# Reading an antibody interface with a DUF4160 domain-containing protein

The antibody Fv studied here covers two adjoining parts of a DUF4160 domain-containing protein from Bacteroidota. One is a largely hydrophobic strand near the amino terminus. The other is a helical face, where a tyrosine lies among aliphatic and charged side chains.

Target sequence: MPTLFIIFGLRFYFYADEHLPIHIHIENGDGRAKINIDPIKTVYNKGIKPQDIKKAIRIIETYQDEIIEKWNEFHGE

Starting antibody: VH: EVQLVESGGGLVQPGGSLRLSCAASGFNFERYIINWVRQAPGKGLEWVSWILLALNIIYYADSVKGRFTISRDNAKNSLSLQMNSLRDEDTAVYYCARNLRYIGPSGMDVWGQGTTVTVSS VL: DIQMTQSPSSVSASVGDRVTITCRASQGIEWFLAWYQQKPGKAPKFLIYAASTLESGVPSRFSGSGSGTDFTLTISSLQPEDFATYYCLQDWGTLYTFGGGTKVEIK

Structure prediction before any mutation:
């Protein structure tokens, strides 16, 4: 599962299995989460602290355009 | 047309302070990670810090943490590195360098020419 | 901190030789590794990013390989202009790390 980037100790990555809506996975030492990108919404959070989810959402908001491009490259044809 | 230009190097005594500048042109520098990298005479490259203004994220190497501070100059497209409590081992050429991509694995594609800091009594 | 161990520290080689330089990371960094060439008195020149992707304008005799912890820069046929010091960089973590460098000397 390729890492897109690591910021604030949070690893952002895609699964190989693609399903709409567009989404990104996050993990750190505390746990993992799944967040939809358009619209931005936490699908589940398994152990990541609330403050770290807020950071993740801020990062996704700031670079949403790049994340969507990478999703399409990774899961498109 | 993408450029980074360092300035502000000079000779300073141990315990002194110096302020370096990194002027950027030809790109939206707020969206890119900008690094400071230094090289002591005859030595290898040492990463010092990076900043990503779009997210207000700054990291420092342990060797400079607490002594060096990156901030944005009020001049447009410019960053400062404030260096306090300088030591002999801070003597180096200081480069600023931009990551190739906004946030992905990329390396540093654009480097300035460097500015020299000499800490000596 | 992720430590980057680069080897050898120096190598003497003839024009036309195949030169191999390695970097090892103290933990997995996937492919978050870049390579640089530096000549005395100059800023580093960007060669390779993401372990194996050549920067535009870099001669095809340069190649990068590896993932995880072990990475290699190869110069397939050394040219006189390749006399320089080479550095790897990991940009996996929040704190970046350069390798110690490899000086390539032309005999």
């Amino acid at each position: 599962m390729p890492t897109l980037f690591i910021i604030f100790g949070l690893r952002f990555y895609f699964y190989a299995d693609e399903h709409l809506p567009i989404h990104i996975h996050i993990e750190n030492g505390d746990g993992r989460a799944k967040i939809n990108i358009d619209p931005i919404k936490t699908v589940y959070n398994k152990g990541i602290k609330p403050q770290d989810i807020k950071k993740a959402i801020r990062i996704i908001e700031t670079y949403q355009d790049e994340i969507i491009e990478k999703w399409n490259e990774f899961h498109g044809e | 047309e993408v450029q980074l230009v360092e300035s502000g190097g000079g000779l300073v005594q141990p315990g002194g302070s110096l302020r370096l500048s990194c002027a950027a042109s030809g790109f939206n520098f707020e969206r890119y990670i900008i690094n400071w990298v230094r090289q002591a005479p005859g030595k290898g490259l040492e990463w010092v810090s990076w900043i990503l203004l779009a997210l207000n994220i700054i990291y420092y190497a342990d060797s400079v943490k607490g002594r060096f501070t990156i901030s944005r100059d009020n001049a447009k497209n410019s960053l400062s590195l404030q260096m306090n409590s300088l030591r002999d081992e801070d003597t180096a050429v200081y480069y600023c360098a931009r990551n190739l991509r906004y946030i992905g694995p990329s390396g540093m594609d654009v480097w300035g020419q460097g500015t020299t800091v000499t800490v000596s009594s | 901190d992720i430590q980057m161990t680069q080897s050898p520290s120096s190598v003497s080689a003839s024009v036309g030789d195949r030169v191999t330089i390695t970097c090892r990371a103290s933990q997995g960094i996937e492919w978050f590794l870049a390579w640089y060439q530096q000549k005395p008195g100059k800023a580093p020149k960007f060669l390779i990013y993401a372990a194996s992707t050549l920067e535009s304008g870099v001669p095809s005799r340069f190649s990068g390989s590896g993932s995880g912890t072990d990475f290699t820069l190869t110069i397939s046929s050394l040219q006189p202009e390749d006399f320089a010091t080479y550095y790897c960089l990991q940009d996996w973590g929040t704190l970046y790390t350069f390798g110690g460098g490899t000086k390539v000397e032309i005999k």

All structures and binding outcomes are in silico predictions, resting on how a model builds and rates each interface. Antibody residues carry H: for the heavy chain or L: for the light, and residues without a prefix belong to the target. Numbering runs sequentially along each chain and follows no antibody scheme. Each mutant is made from, and compared with, the best design so far, called the incumbent.

## H:R31K

H:R31K scores about level with the starting design, which remains the incumbent. In CDR-H1, the arginine lies against Y63, hydrogen-bonds to it through the backbone and forms a salt bridge with D65. Lysine keeps both Y63 interactions, pairs with E66 instead and adds a hydrogen bond to the T62 backbone. Either long, positive side chain seems to suit this acidic stretch of helix.

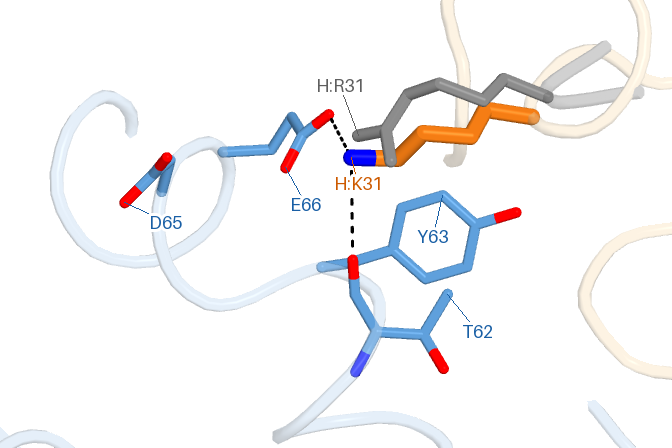
H:R31K, with the old side chain in gray, the new one in orange and target residues T62, Y63, D65 and E66 in blue. In every panel, a dashed line is a polar contact in that particular model; the text follows the consensus of the predictions, so the two can differ.

## L:W92V

Predicted binding is essentially unchanged by L:W92V, so the incumbent stays. The CDR-L3 tryptophan rests on T3 and I6, whereas valine only grazes I6. The large ring apparently contributes less than its size suggests.

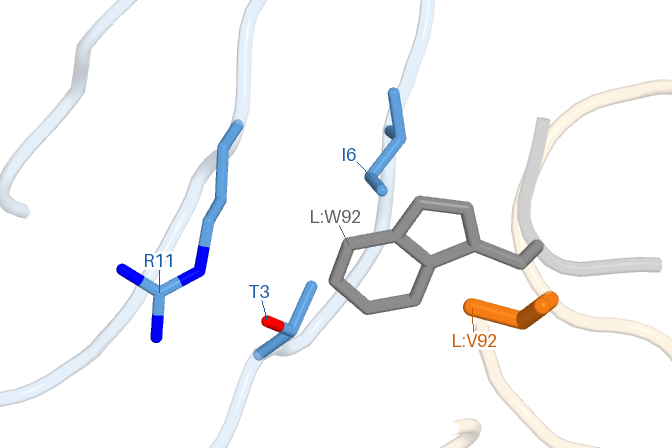
L:W92V beside T3, I6 and R11.

## H:L52F/H:I103L/L:E30W

The mutant H:L52F/H:I103L/L:E30W scores far below the incumbent. Beforehand, H:L52 touches Y63, H:I103 spans F5 and Y63, and L:E30 hydrogen-bonds to T3 while pairing with R11. Tryptophan cannot supply that salt bridge, but the mutant has no reliable modelled placement, so the loss cannot be assigned to one replacement.

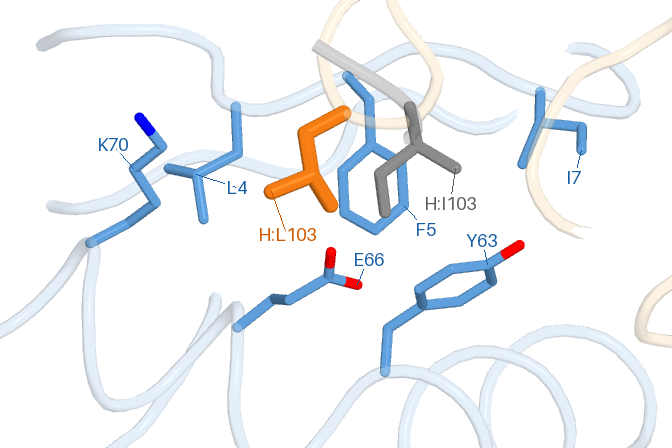
H:I103L among L4, F5, I7, Y63, E66 and K70.

## H:A54W/H:I103V/L:W92Y

With H:A54W/H:I103V/L:W92Y, the antibody is predicted to bind much more weakly. In the incumbent, H:A54 of CDR-H2 lies just within reach of R58, T62 and Y63, so tryptophan might crowd the helix. That is only a guess: the side chains facing F5 and I6 change too, and the new complex is too uncertain to interpret.

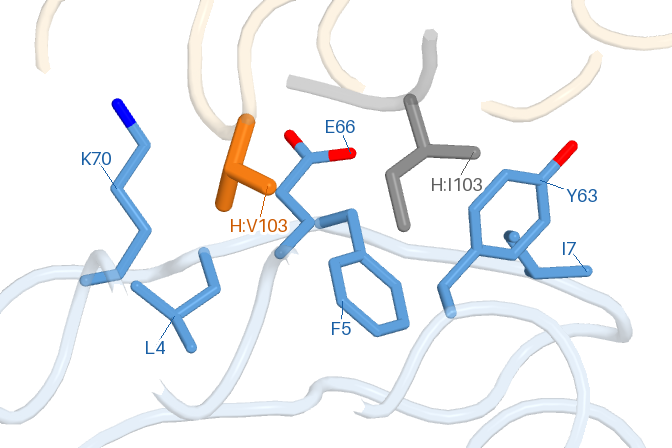
H:I103V, laid onto the incumbent's pose, with L4, F5, I7, Y63, E66 and K70.

## H:Y102K

H:Y102K scores above the starting design and becomes the incumbent. The CDR-H3 tyrosine leans on Y63 and E66; lysine preserves both contacts and adds a salt bridge to E66. Meanwhile, H:R31 switches its own bridge from D65 to E66. The gain could come from charge pairing, from removing a bulky ring, or from both.

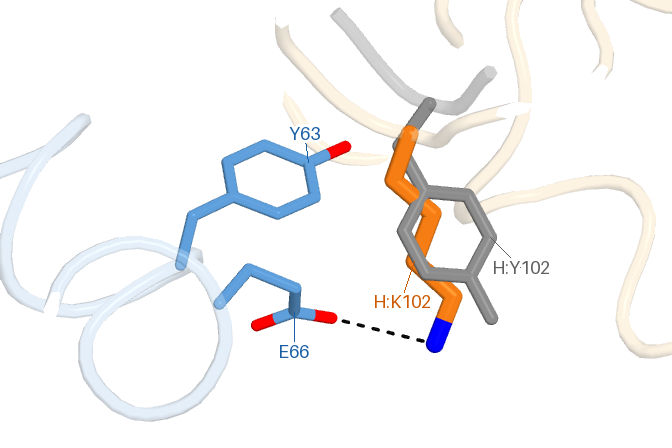
H:Y102K next to Y63 and E66.

## H:P105R

Predicted binding drops sharply with H:P105R. This CDR-H3 proline only brushes L4, and arginine gains a hydrogen bond to the I6 backbone, so the contacts do not explain the result. Proline restricts backbone geometry, and its value may lie in shaping the loop.

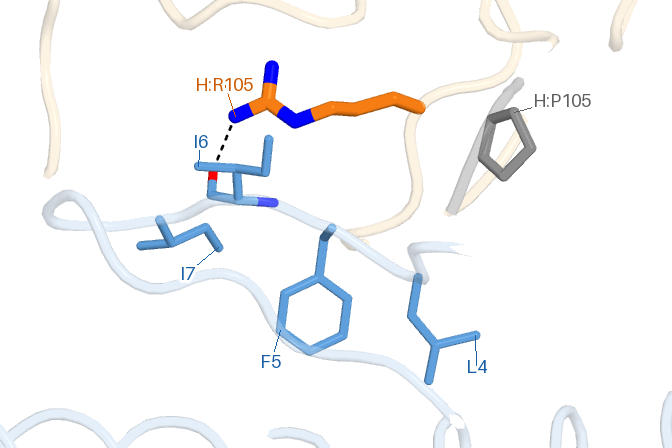
H:P105R alongside L4, F5, I6 and I7.

## H:R31W/H:L52V/L:F32W

Together, H:R31W/H:L52V/L:F32W score far below the incumbent. The original residues reach both parts of the site: H:R31 engages T62, Y63 and E66, H:L52 meets Y63, and L:F32 covers T3. Losing the positive partner of E66 is one plausible cost, but without a dependable structure or separate replacements, the cause stays open.

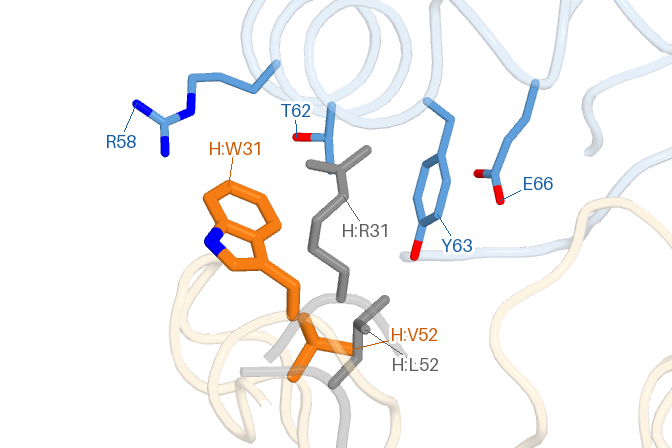
H:R31W/H:L52V near R58, T62, Y63 and E66.

## H:I103E

The H:I103E mutant is predicted to bind far more weakly. In the incumbent, this CDR-H3 isoleucine nestles between strand and helix, against F5, Y63, E66 and I67. The mutant cannot be placed with confidence. A likely reason is that glutamate brings a water-loving charge into mostly nonpolar surroundings, beside the already negative E66.

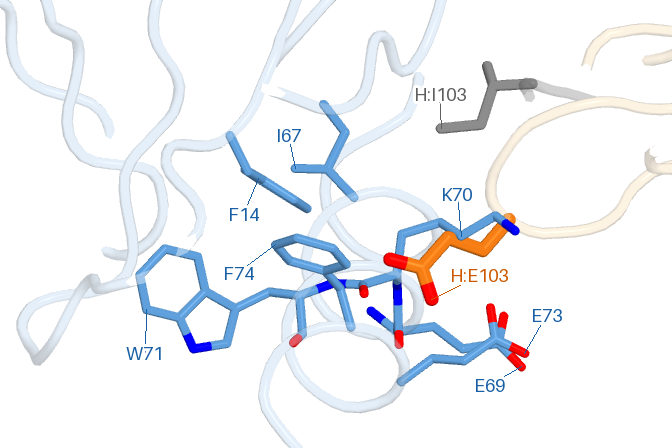
H:I103E, laid onto the incumbent's pose, with target residues including F14, I67, K70 and W71.

## H:L52V/H:Y59M/H:I103R

H:L52V/H:Y59M/H:I103R lands far below the incumbent. It alters the H:L52 contact with Y63, the glancing contact of H:Y59 with F8, and the hydrophobic fit of H:I103. No trustworthy arrangement emerges. The result agrees with charge being unwelcome at H:103, although the accompanying replacements may also contribute.

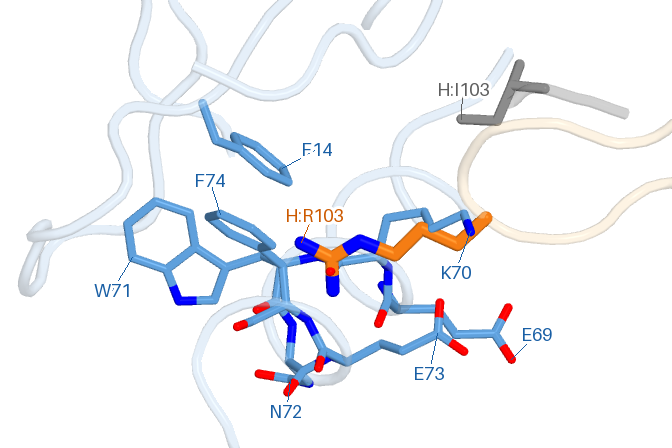
H:I103R, laid onto the incumbent's pose, with target residues including F14, K70, W71 and F74.

## H:L52R

On its own, H:L52R greatly weakens predicted binding. The CDR-H2 leucine offers a compact nonpolar surface to Y63. Arginine is longer and charged, and probably fits poorly there, though the model settles on no clear complex to show how.

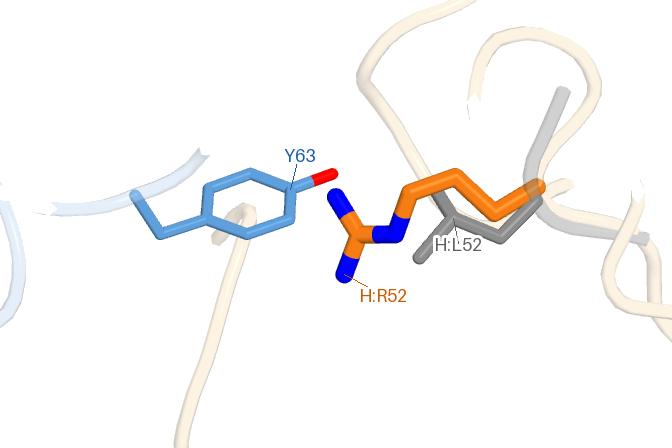
H:L52R, laid onto the incumbent's pose, with Y63.

## H:N56D/H:I103V/L:W31N

The mutant H:N56D/H:I103V/L:W31N is predicted to bind more tightly, and all three replacements pass into the new incumbent. Asparagine at H:56 has no stable target partner, whereas aspartate forms a salt bridge with R58. Valine at H:103 keeps F5 and E66, gives up Y63 and I67, and picks up L4. In CDR-L1, asparagine loses the contact that L:W31 makes with P2.

The new salt bridge is an attractive explanation, but no mutant isolates it. Notice also that H:I103V appears earlier in a mutant that scores far lower. A combination's outcome need not describe each of its members.

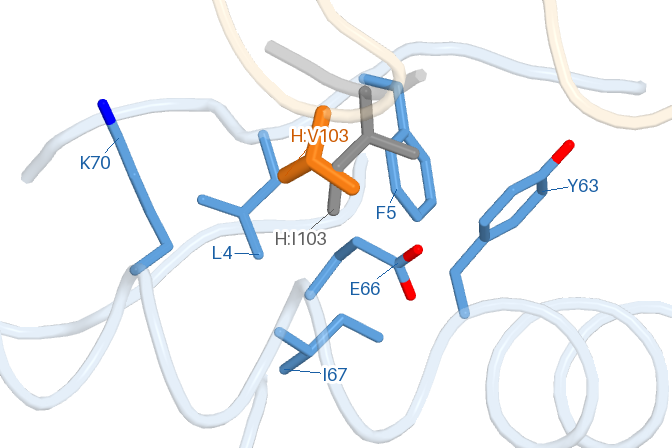
H:I103V amid L4, F5, Y63, E66, I67 and K70.

## L:F32V

L:F32V scores far below the new incumbent. The CDR-L1 phenylalanine sits against T3, while valine makes no lasting target contact, and L:W92 loses its hold on T3 as well. The ring may therefore help seat the surrounding light chain against the target's amino terminus.

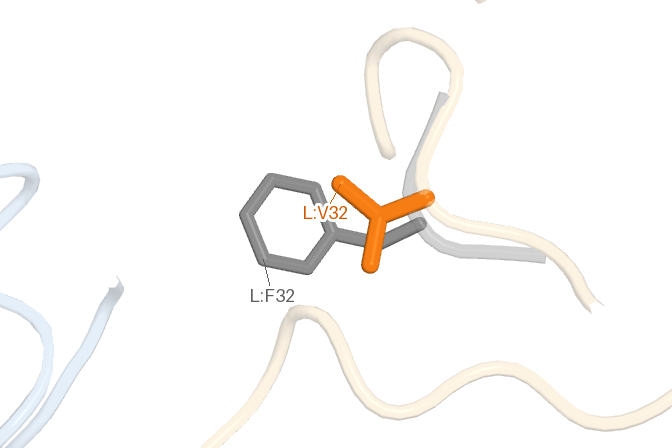
L:F32V, with the old binder laid onto the new pose and no target residue near enough to draw.

## H:D56G/H:G104V/L:F32I

Weaker binding is predicted for H:D56G/H:G104V/L:F32I. Glycine at H:56 removes the R58 salt bridge. Valine at H:104 touches K70 but lacks the glycine's backbone-to-backbone hydrogen bond with L4, and isoleucine at L:32 scarcely reaches T3.

Neighboring contacts rearrange too. H:V103 trades L4 and E66 for I7, H:L55 leaves R58, H:P105 meets F5, and L:E30 meets P2. These additions apparently fail to repay the losses, though each replacement's share is unknown.

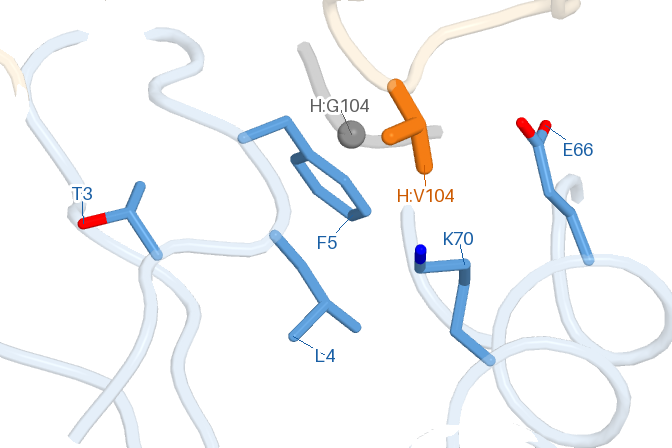
H:G104V with T3, L4, F5, E66 and K70.

## H:K102V

H:K102V scores above the incumbent and takes its place. Valine stays against Y63 but gives up the lysine's interactions with E66, including the salt bridge. Elsewhere, H:V103 gains I67, while H:L55 loses both its packing and its backbone hydrogen bond with R58.

The contacts alone do not explain the gain, but they show that H:102 can do without a positive charge. Since lysine outranks tyrosine and valine outranks lysine, the position may prefer less bulk beside Y63, especially with H:R31 already pairing with E66.

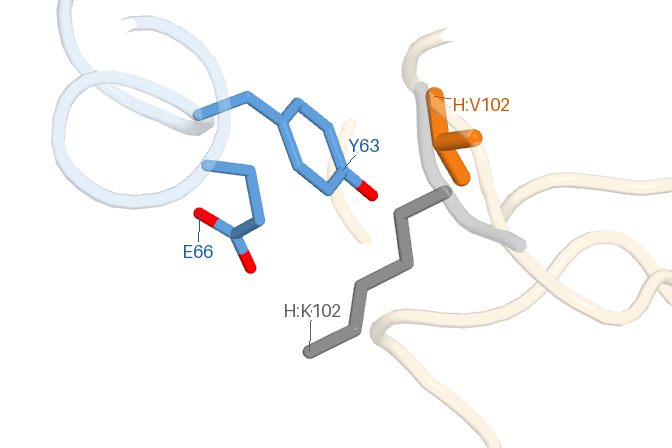
H:K102V beside Y63 and E66.

## H:I57Q

H:I57Q makes no appreciable difference to predicted binding and is not carried forward. Isoleucine and glutamine both lie against I7 and F8. This CDR-H2 position seems to tolerate a polar tip, perhaps because glutamine's methylene groups still provide a surface for packing.

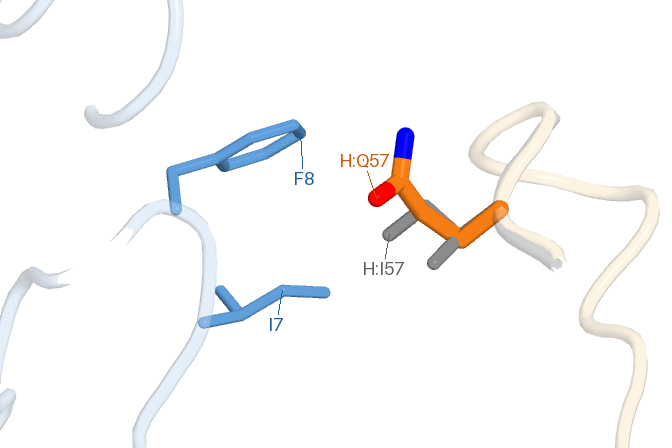
H:I57Q next to I7 and F8.

## H:R31S

With H:R31S, the antibody is predicted to bind much more weakly, and the incumbent stands. Serine retains the backbone hydrogen bond to Y63 but loses the packing there, the bond to T62 and the bridge to E66. New contacts from H:L55 to R58 and from the H:V103 backbone to E66 do not compensate. Given that lysine is tolerated earlier, length and positive charge together offer the simplest explanation.

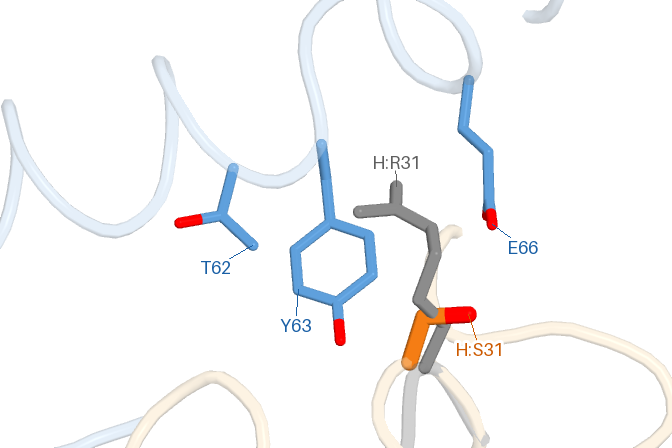
H:R31S near T62, Y63 and E66.

## What this target asks of a binder

The best design of the series carries H:N56D/H:Y102V/H:I103V/L:W31N. It scores far above the start, and its interface is modelled with confidence.

Final antibody: VH: EVQLVESGGGLVQPGGSLRLSCAASGFNFERYIINWVRQAPGKGLEWVSWILLALDIIYYADSVKGRFTISRDNAKNSLSLQMNSLRDEDTAVYYCARNLRVVGPSGMDVWGQGTTVTVSS VL: DIQMTQSPSSVSASVGDRVTITCRASQGIENFLAWYQQKPGKAPKFLIYAASTLESGVPSRFSGSGSGTDFTLTISSLQPEDFATYYCLQDWGTLYTFGGGTKVEIK

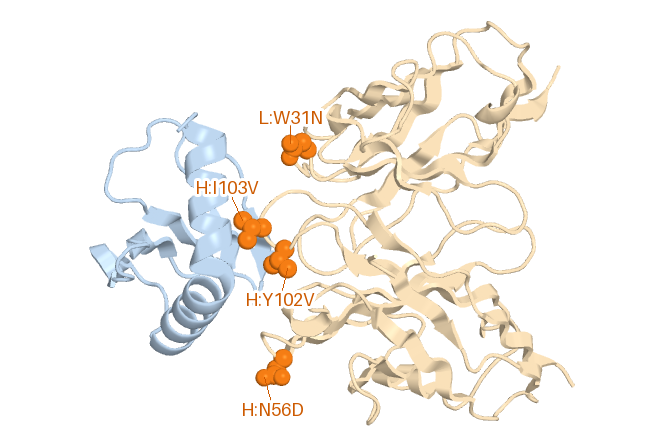
The whole final complex, with the target in pale blue, the binder in pale orange and side chains that differ from the start as orange spheres.

On the helix, the predictions favor aliphatic side chains around Y63, supplied by H:L52, H:L55 and a compact H:V102. They also favor a long, positive residue at H:31 that reaches E66. An aspartate at H:56 facing R58 belongs to the preferred combination, although its individual worth is untested. Between helix and strand, H:103 appears to need a hydrophobic residue such as valine or isoleucine.

Along the strand, the favored design keeps H:G104 bonded to the L4 backbone, proline at H:105 and phenylalanine at L:32 against T3, with L:E30 engaging T3 and R11. H:57 and L:92 look more permissive, accepting glutamine and valine respectively.

The predictions argue against charge at H:103, arginine at H:52 or H:105, and shrinking H:31 to serine or L:32 to valine. They also caution against judging a replacement by an added hydrogen bond or salt bridge, since the side chain's fit to this surface can matter more.